A phenylalanine sits midway along a strand of the target, a bacterial DUF4406 domain-containing protein, where the starting 90-residue minibinder meets both its backbone and its ring. All structures and binding effects described here are computed, and none is measured.

Target sequence: MKVYIAGKITGNPDYKRQFLDAERYLKSQGHITMNPAVLPAGFEHHEYMTICFAMINVCDAVYFLHNWTVSIGARMEFDHAKSIEKILIFQVVERLESPLPSHMYDNPVFLEVGMNAES

Starting binder: MRKRFRFELEESREGDTIYYYLSIKSEDDDTSEADLYEAAIELAAIIRRILRANGERLEAIGELINHPNDVPEYDDNGRFRRLKLRFRLR

Backbone model:
Amino acid sequence: MKVYIAGKITGNPDYKRQFLDAERYLKSQGHITMNPAVLPAGFEHHEYMTICFAMINVCDAVYFLHNWTVSIGARMEFDHAKSIEKILIFQVVERLESPLPSHMYDNPVFLEVGMNAES
Amino acid sequence: MRKRFRFELEESREGDTIYYYLSIKSEDDDTSEADLYEAAIELAAIIRRILRANGERLEAIGELINHPNDVPEYDDNGRFRRLKLRFRLR
């Protein structure tokens, strides 16, 4: 697939490494990558969004780095990619030594076996 | 204020690949779609830790996939209902 990489750039001093690692991983899986971290500095936010939306439009999927939820730009890309029905792939990083959140034990857990298309 | 979630986890074995189908829905009407995705990603991270502790060989970084033509499904309000989780054996 052609895969766009989304994640936190502004205020993230490690973003080039994070995007490069994701690019290497996706290429190792046989994908073609679109990496916006290579774009030059000096443009305004709305100009980056215009460019990045065009990159998303020509891709099959968007790969979201785990830090995407705190990025205004990545959240806008999520809304855009979803609205044009792209495949959304979310990086999942394990939490070491983390217990299950206590709120999951305070309430009834409902299990839905299989998805039947009833709403 | 406590939030309540309903979730479903179903394992599917396809060759050497194990897939987990995760469905999550908030019991609260004011929960955004982004909040549901964030909760599903955090739950997936916990599930991967449990699977690894029980002897599953998984890659260090997992993937949660929302495919338009696979399961996930949305209700009439566009709320997220199901995710497809991908875990890899080593």
């Amino acid at each position: 697939m052609k895969v766009y990489i989304a994640g936190k750039i502004t205020g993230n001093p490690d973003y080039k490494r994070q995007f490069l690692d994701a690019e290497r991983y996706l290429k190792s899986q046989g994908h073609i990558t679109m990496n916006p971290a290579v774009l030059p500095a000096g443009f305004e936010h709305h100009e980056y969004m215009t460019i990045c939306f065009a990159m998303i439009n020509v891709c099959d999927a968007v790969y979201f780095l785990h830090n995407w939820t705190v990025s205004i730009g990545a959240r806008m890309e999520f809304d855009h990619a979803k609205s044009i029905e792209k495949i959304l792939i979310f990086q999942v990083v394990e939490r070491l030594e983390s217990p299950l959140p206590s709120h999951m034990y305070d309430n009834p857990v409902f299990l839905e076996v299989g998805m039947n298309a009833e709403s | 204020m406590r939030k309540r979630f309903r979730f479903e986890l179903e394992e599917s074995r396809e060759g050497d690949t194990i897939y987990y189908y995760l469905s999550i829905k908030s019991e609260d009407d004011d929960t955004s779609e982004a909040d549901l995705y964030e909760a599903a990603i955090e739950l997936a991270a916990i599930i991967r830790r449990i699977l690894r502790a029980n002897g599953e060989r998984l890659e260090a970084i997992g993937e949660l996939i929302n495919h338009p033509n696979d399961v996930p499904e949305y209700d009439d309000n566009g709320r997220f209902r199901r995710l497809k989780l991908r875990f890899r054996l080593r």

That phenylalanine is the target's F90. Binder strand 3 runs alongside it, with G62, L64 and N66 making backbone hydrogen bonds to the target's V92, F90 and L88. From binder helix 1, Y37 and I41 lean against the ring, while E33, E42, R48 and R52 form salt bridges with the target. Every mutation below is in the binder.

The first trial, Y74E, replaces a loop tyrosine that only grazes the target's K82. The mutation is predicted to be advantageous and enters the running best. The binder settles differently, but E74 finds no steady partner, so direct contacts do not explain the gain.

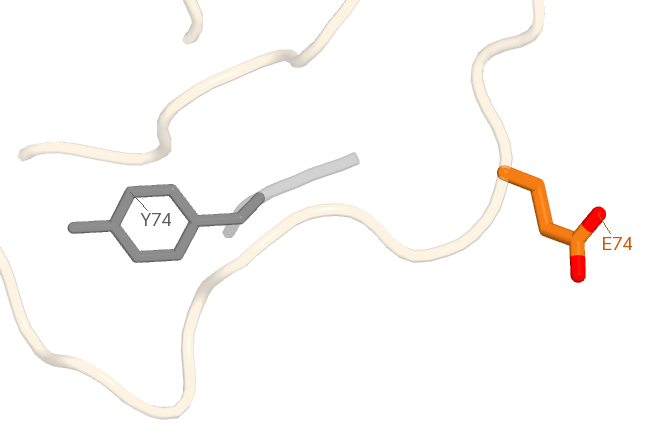
Y74E with the old binder overlaid on the new pose, in the close-up colours of gray for the old side chain, orange for the new and blue for target residues, none of which is near enough to draw here. Each close-up shows one of several predicted models, with close polar atoms joined by dashes; the text counts only contacts that most of the models share.

Trial 2, I65Y, changes a strand 3 isoleucine resting against the target's I89. It is predicted to be severely damaging. No reliable bound arrangement emerges, perhaps because the long ring cannot fit beside the paired strands.

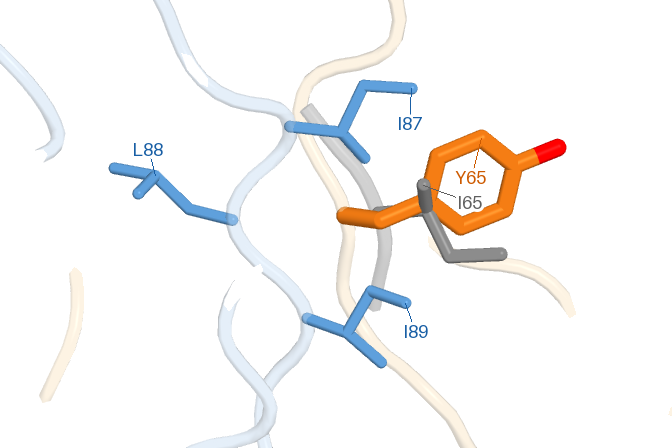
I65Y with the target's I87, L88 and I89.

Trial 3 makes L64F, where leucine touches the side chain of the target's F90 as well as bonding to its backbone. Heavy damage is predicted. The binder cannot be placed with confidence, which suggests that a rigid ring fits poorly here despite being hydrophobic.

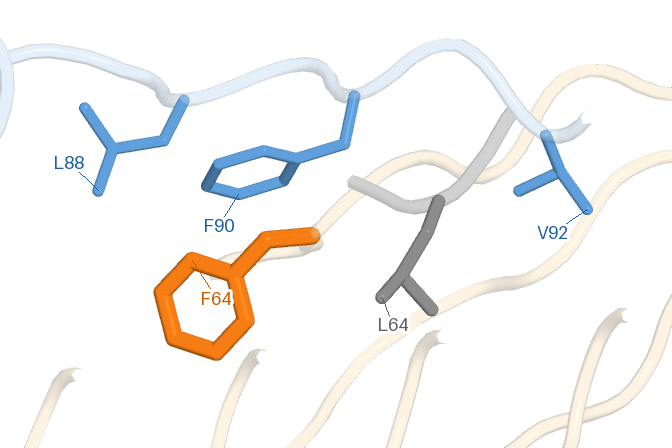
L64F overlaid on the earlier pose, with the target's L88, F90 and V92.

In trial 4, L64Q puts a polar amide in place of the same leucine beside the target's F90. This is predicted to be very damaging, again leaving the placement uncertain. Both replacements can still make backbone bonds, so the position probably depends on leucine's shape and nonpolar surface together.

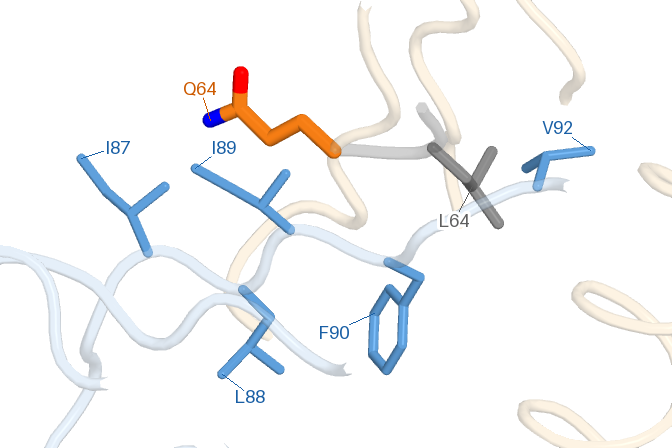
L64Q overlaid on the earlier pose, with the target's strand from I87 to F90 and V92.

Trial 5, E63D, shortens a strand 3 glutamate that hydrogen-bonds to the target's Y25 and lies against Y25 and I89. The prediction is that it is severely damaging. No dependable complex results. Aspartate keeps the charge but may fall short of the tyrosine hydroxyl.

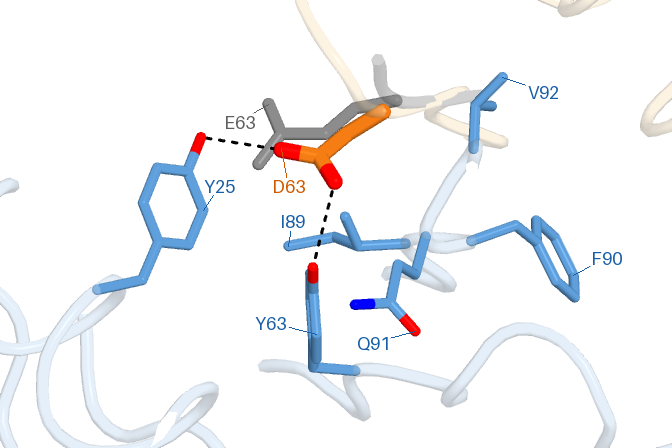
E63D with target residues including Y25, Y63 and I89.

For trial 6, E63R swaps that partner of the target's Y25 for a longer, positive side chain. The swap is predicted to be highly damaging, with no trustworthy binding geometry. Arginine has ample reach, but its tip cannot accept a hydrogen bond, which may be what the tyrosine needs.

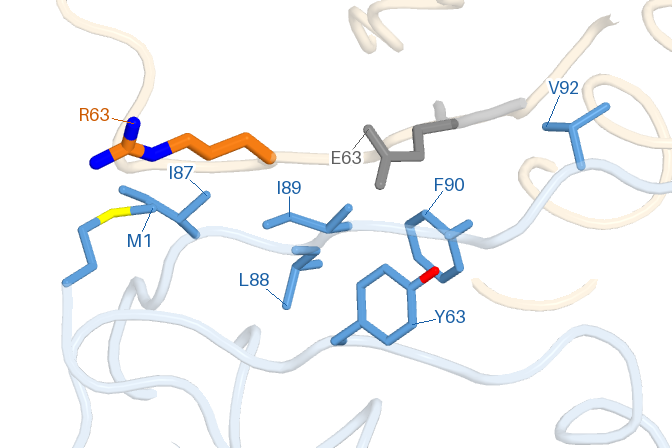
E63R overlaid on the earlier pose, with target residues including Y63, I89 and F90.

Trial 7, E63A, trims the side chain facing the target's Y25 and I89 to a methyl group. A strongly damaging effect is predicted, and the docking becomes uncertain. Since so small a residue is unlikely to clash, the glutamate seems to contribute something of its own.

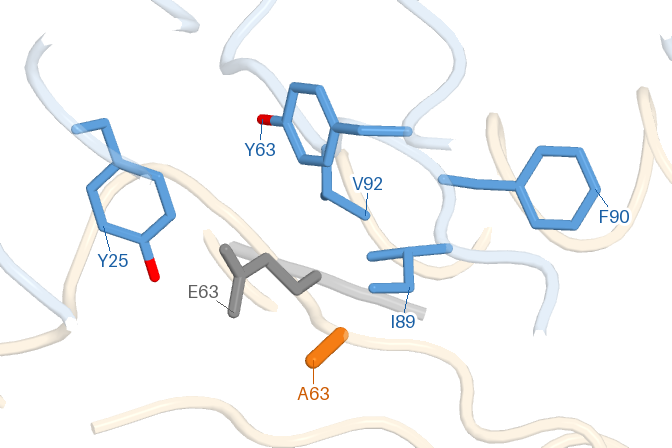
E63A with target residues including Y25, Y63 and I89.

Trial 8 puts proline at the same spot by the target's Y25 and I89, as E63P. It is predicted to be damaging, though less drastically. P63 still touches I89 but loses Y25. The binder moves, G62 gives up its backbone bond to the target's V92, and binder I61 and R52 lose close contact with the target's Q91 and E94. Proline probably distorts the strand, although the contacts do not explain why it fares better than alanine.

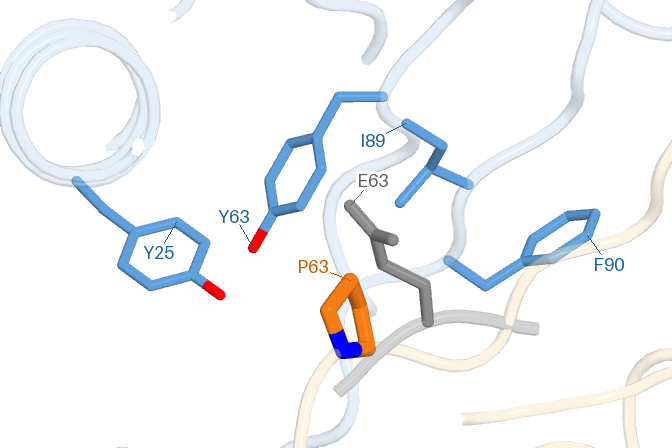
E63P with the old binder overlaid on the new pose, beside the target's Y25, Y63, I89 and F90.

Trial 9, I65V, takes one carbon from the isoleucine against the target's I89. The smaller residue is predicted to be damaging. V65 still meets I89, but binder I61 parts from the target's Q91, and L64 loses its side-chain contact with F90. With tyrosine too large and valine apparently too small, isoleucine may set the fit between the strands.

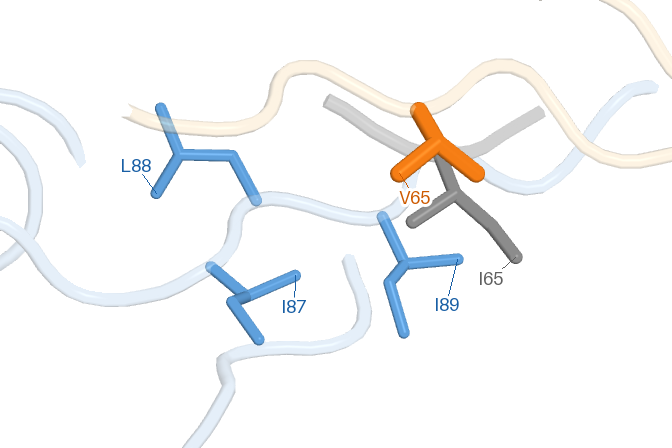
I65V with the target's I87, L88 and I89.

In trial 10, R81L removes a strand 4 arginine lying near the like charge of the target's K82. The mutation is predicted to be tolerated, with no clear gain, and is not kept. L81 has no lasting target contact, and binder L64 loosens against the target's F90. Either the repulsion is minor or that loss offsets its relief.

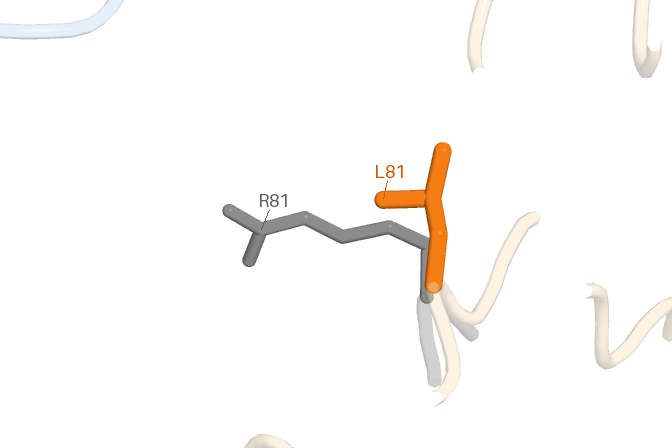
R81L with the old binder overlaid on the new pose and no target residue near enough to draw.

Trial 11, I61N, alters the loop just before strand 3, where isoleucine touches the target's Q91. Predicted to be advantageous, it joins Y74E in the running best. The binder repositions, and N61 keeps the contact while adding a hydrogen bond to Q91. One amide facing another is likely a better match than a hydrocarbon facing an amide.

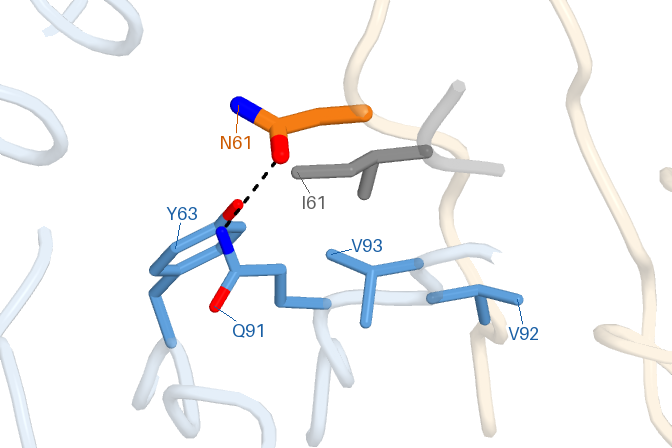
I61N with the target's Y63, Q91, V92 and V93.

Trial 12, E63I, gives a branched hydrophobic side chain to the position bonded to the target's Y25. It is predicted to be damaging. I63 touches both Y25 and I89 but cannot make the hydrogen bond. As the binder shifts, N61 loses its bond to the target's Q91, and L64 its side-chain contact with F90. Across the replacements tried, glutamate's combination of reach and an accepting tip looks important.

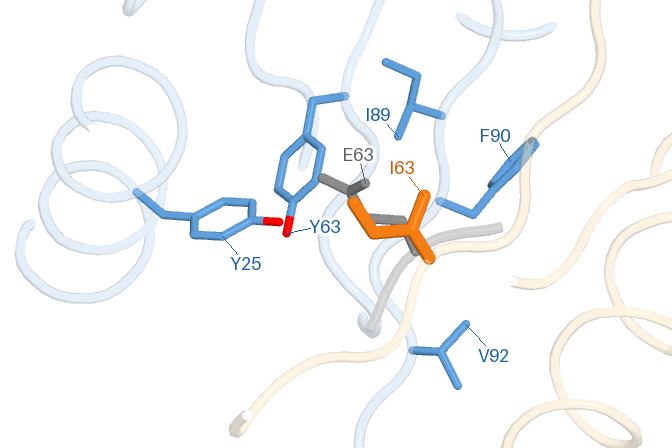
E63I with target residues including Y25, Y63 and I89.

Trial 13, E33K, reverses the charge of a helix 1 glutamate salt-bridged to the target's K82. The reversal is predicted to be damaging. K33 stays against K82 without the bridge, and the binder moves. Its E38 and F87 gain the target's R75 and V92, while its R52 and P68 lose close contact with E94 and K86. Trading attraction for repulsion is the likely cost.

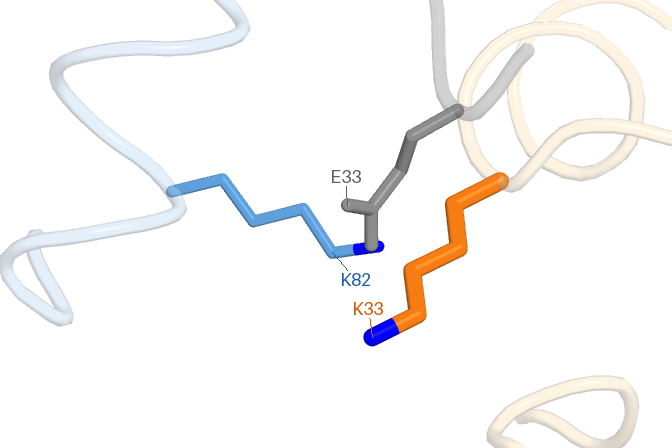
E33K with the target's K82.

Trial 14 makes N66F in strand 3, where asparagine holds the target's L88 through the backbone alone. This mutation is predicted to be advantageous and is carried forward. F66 keeps the backbone bond and lays its ring against L88, probably helping by covering a nonpolar side chain. In the adjusted complex, binder Y37 also reaches L88, F7 meets the target's V113, and E38 forms a salt bridge with R75.

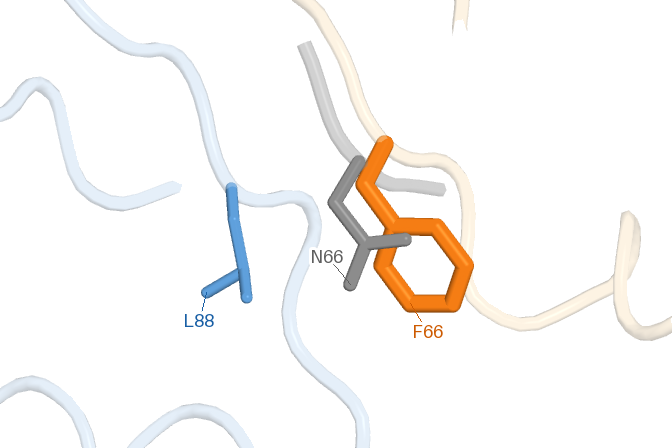
N66F with the target's L88.

In trial 15, F66Y adds a hydroxyl to the ring covering the target's L88. The addition is predicted to be damaging. Y66 retains both interactions with L88, but binder Y37 loses L88 and R48 loses the target's V93. The hydroxyl may crowd its neighbours or sit poorly in nonpolar surroundings.

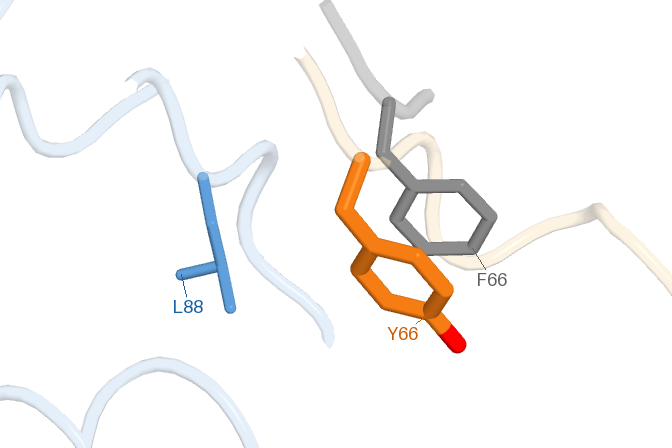
F66Y with the target's L88.

Trial 16, E27R, changes a loop glutamate with no steady partner on the target. It is predicted to be damaging. R27 does form a salt bridge with the target's E112, and binder F7 gains L111, so the contacts leave the decline unexplained.

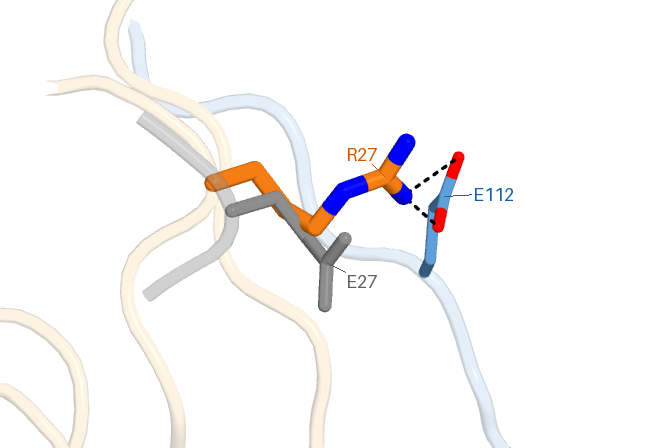
E27R with the target's E112.

Trial 17, K84R, keeps the positive charge at a strand 4 position that has no persistent target contact. The exchange is predicted to be damaging. R84 finds no partner either, but the binder shifts, and its F7 and Y37 lose the target's V113 and L88. The effect is probably indirect.

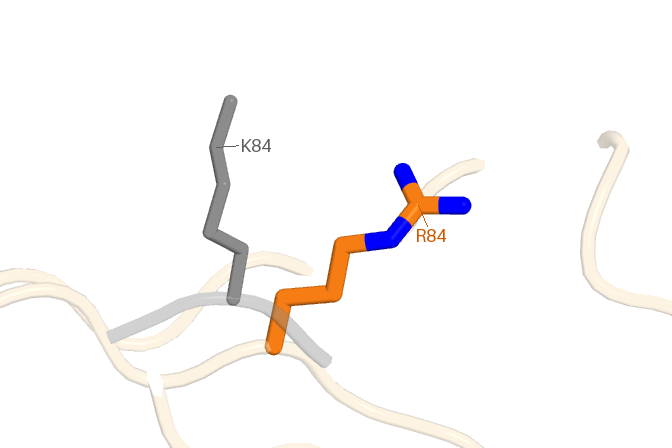
K84R with no target residue near enough to draw.

The best design overall carries Y74E, I61N and N66F. It is predicted to be far better than the start, with a confidently modelled interface.

Final binder: MRKRFRFELEESREGDTIYYYLSIKSEDDDTSEADLYEAAIELAAIIRRILRANGERLEANGELIFHPNDVPEEDDNGRFRRLKLRFRLR

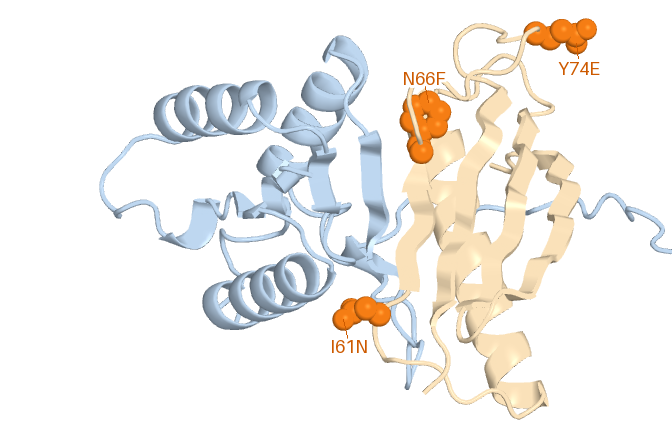
The final complex, with the target pale blue, the binder pale orange and the side chains that differ from the start as orange spheres.

The predictions favor a binder strand that pairs with the target's L88, F90 and V92 and matches its side chains closely. They prefer an amide at binder position 61 for the target's Q91, glutamate at 63 for Y25, leucine at 64 for F90, isoleucine at 65 for I89, and phenylalanine at 66 for L88. They also favor an acid at 33 facing the target's K82 and, for unclear reasons, glutamate over tyrosine at 74.

Helix 1 supports the modelled interface, with Y37 and I41 against the target's F90 and salt bridges to R75, E94 and R95, although these binder positions are untested. The changes to avoid are a ring or amide at 64, a larger or smaller residue at 65, loss of the glutamate at 63, a hydroxyl on the ring at 66, and a positive charge at 33. Even arginines at peripheral positions 27 and 84 are disfavored, so an extra salt bridge or a conservative swap is no guarantee of better predicted binding.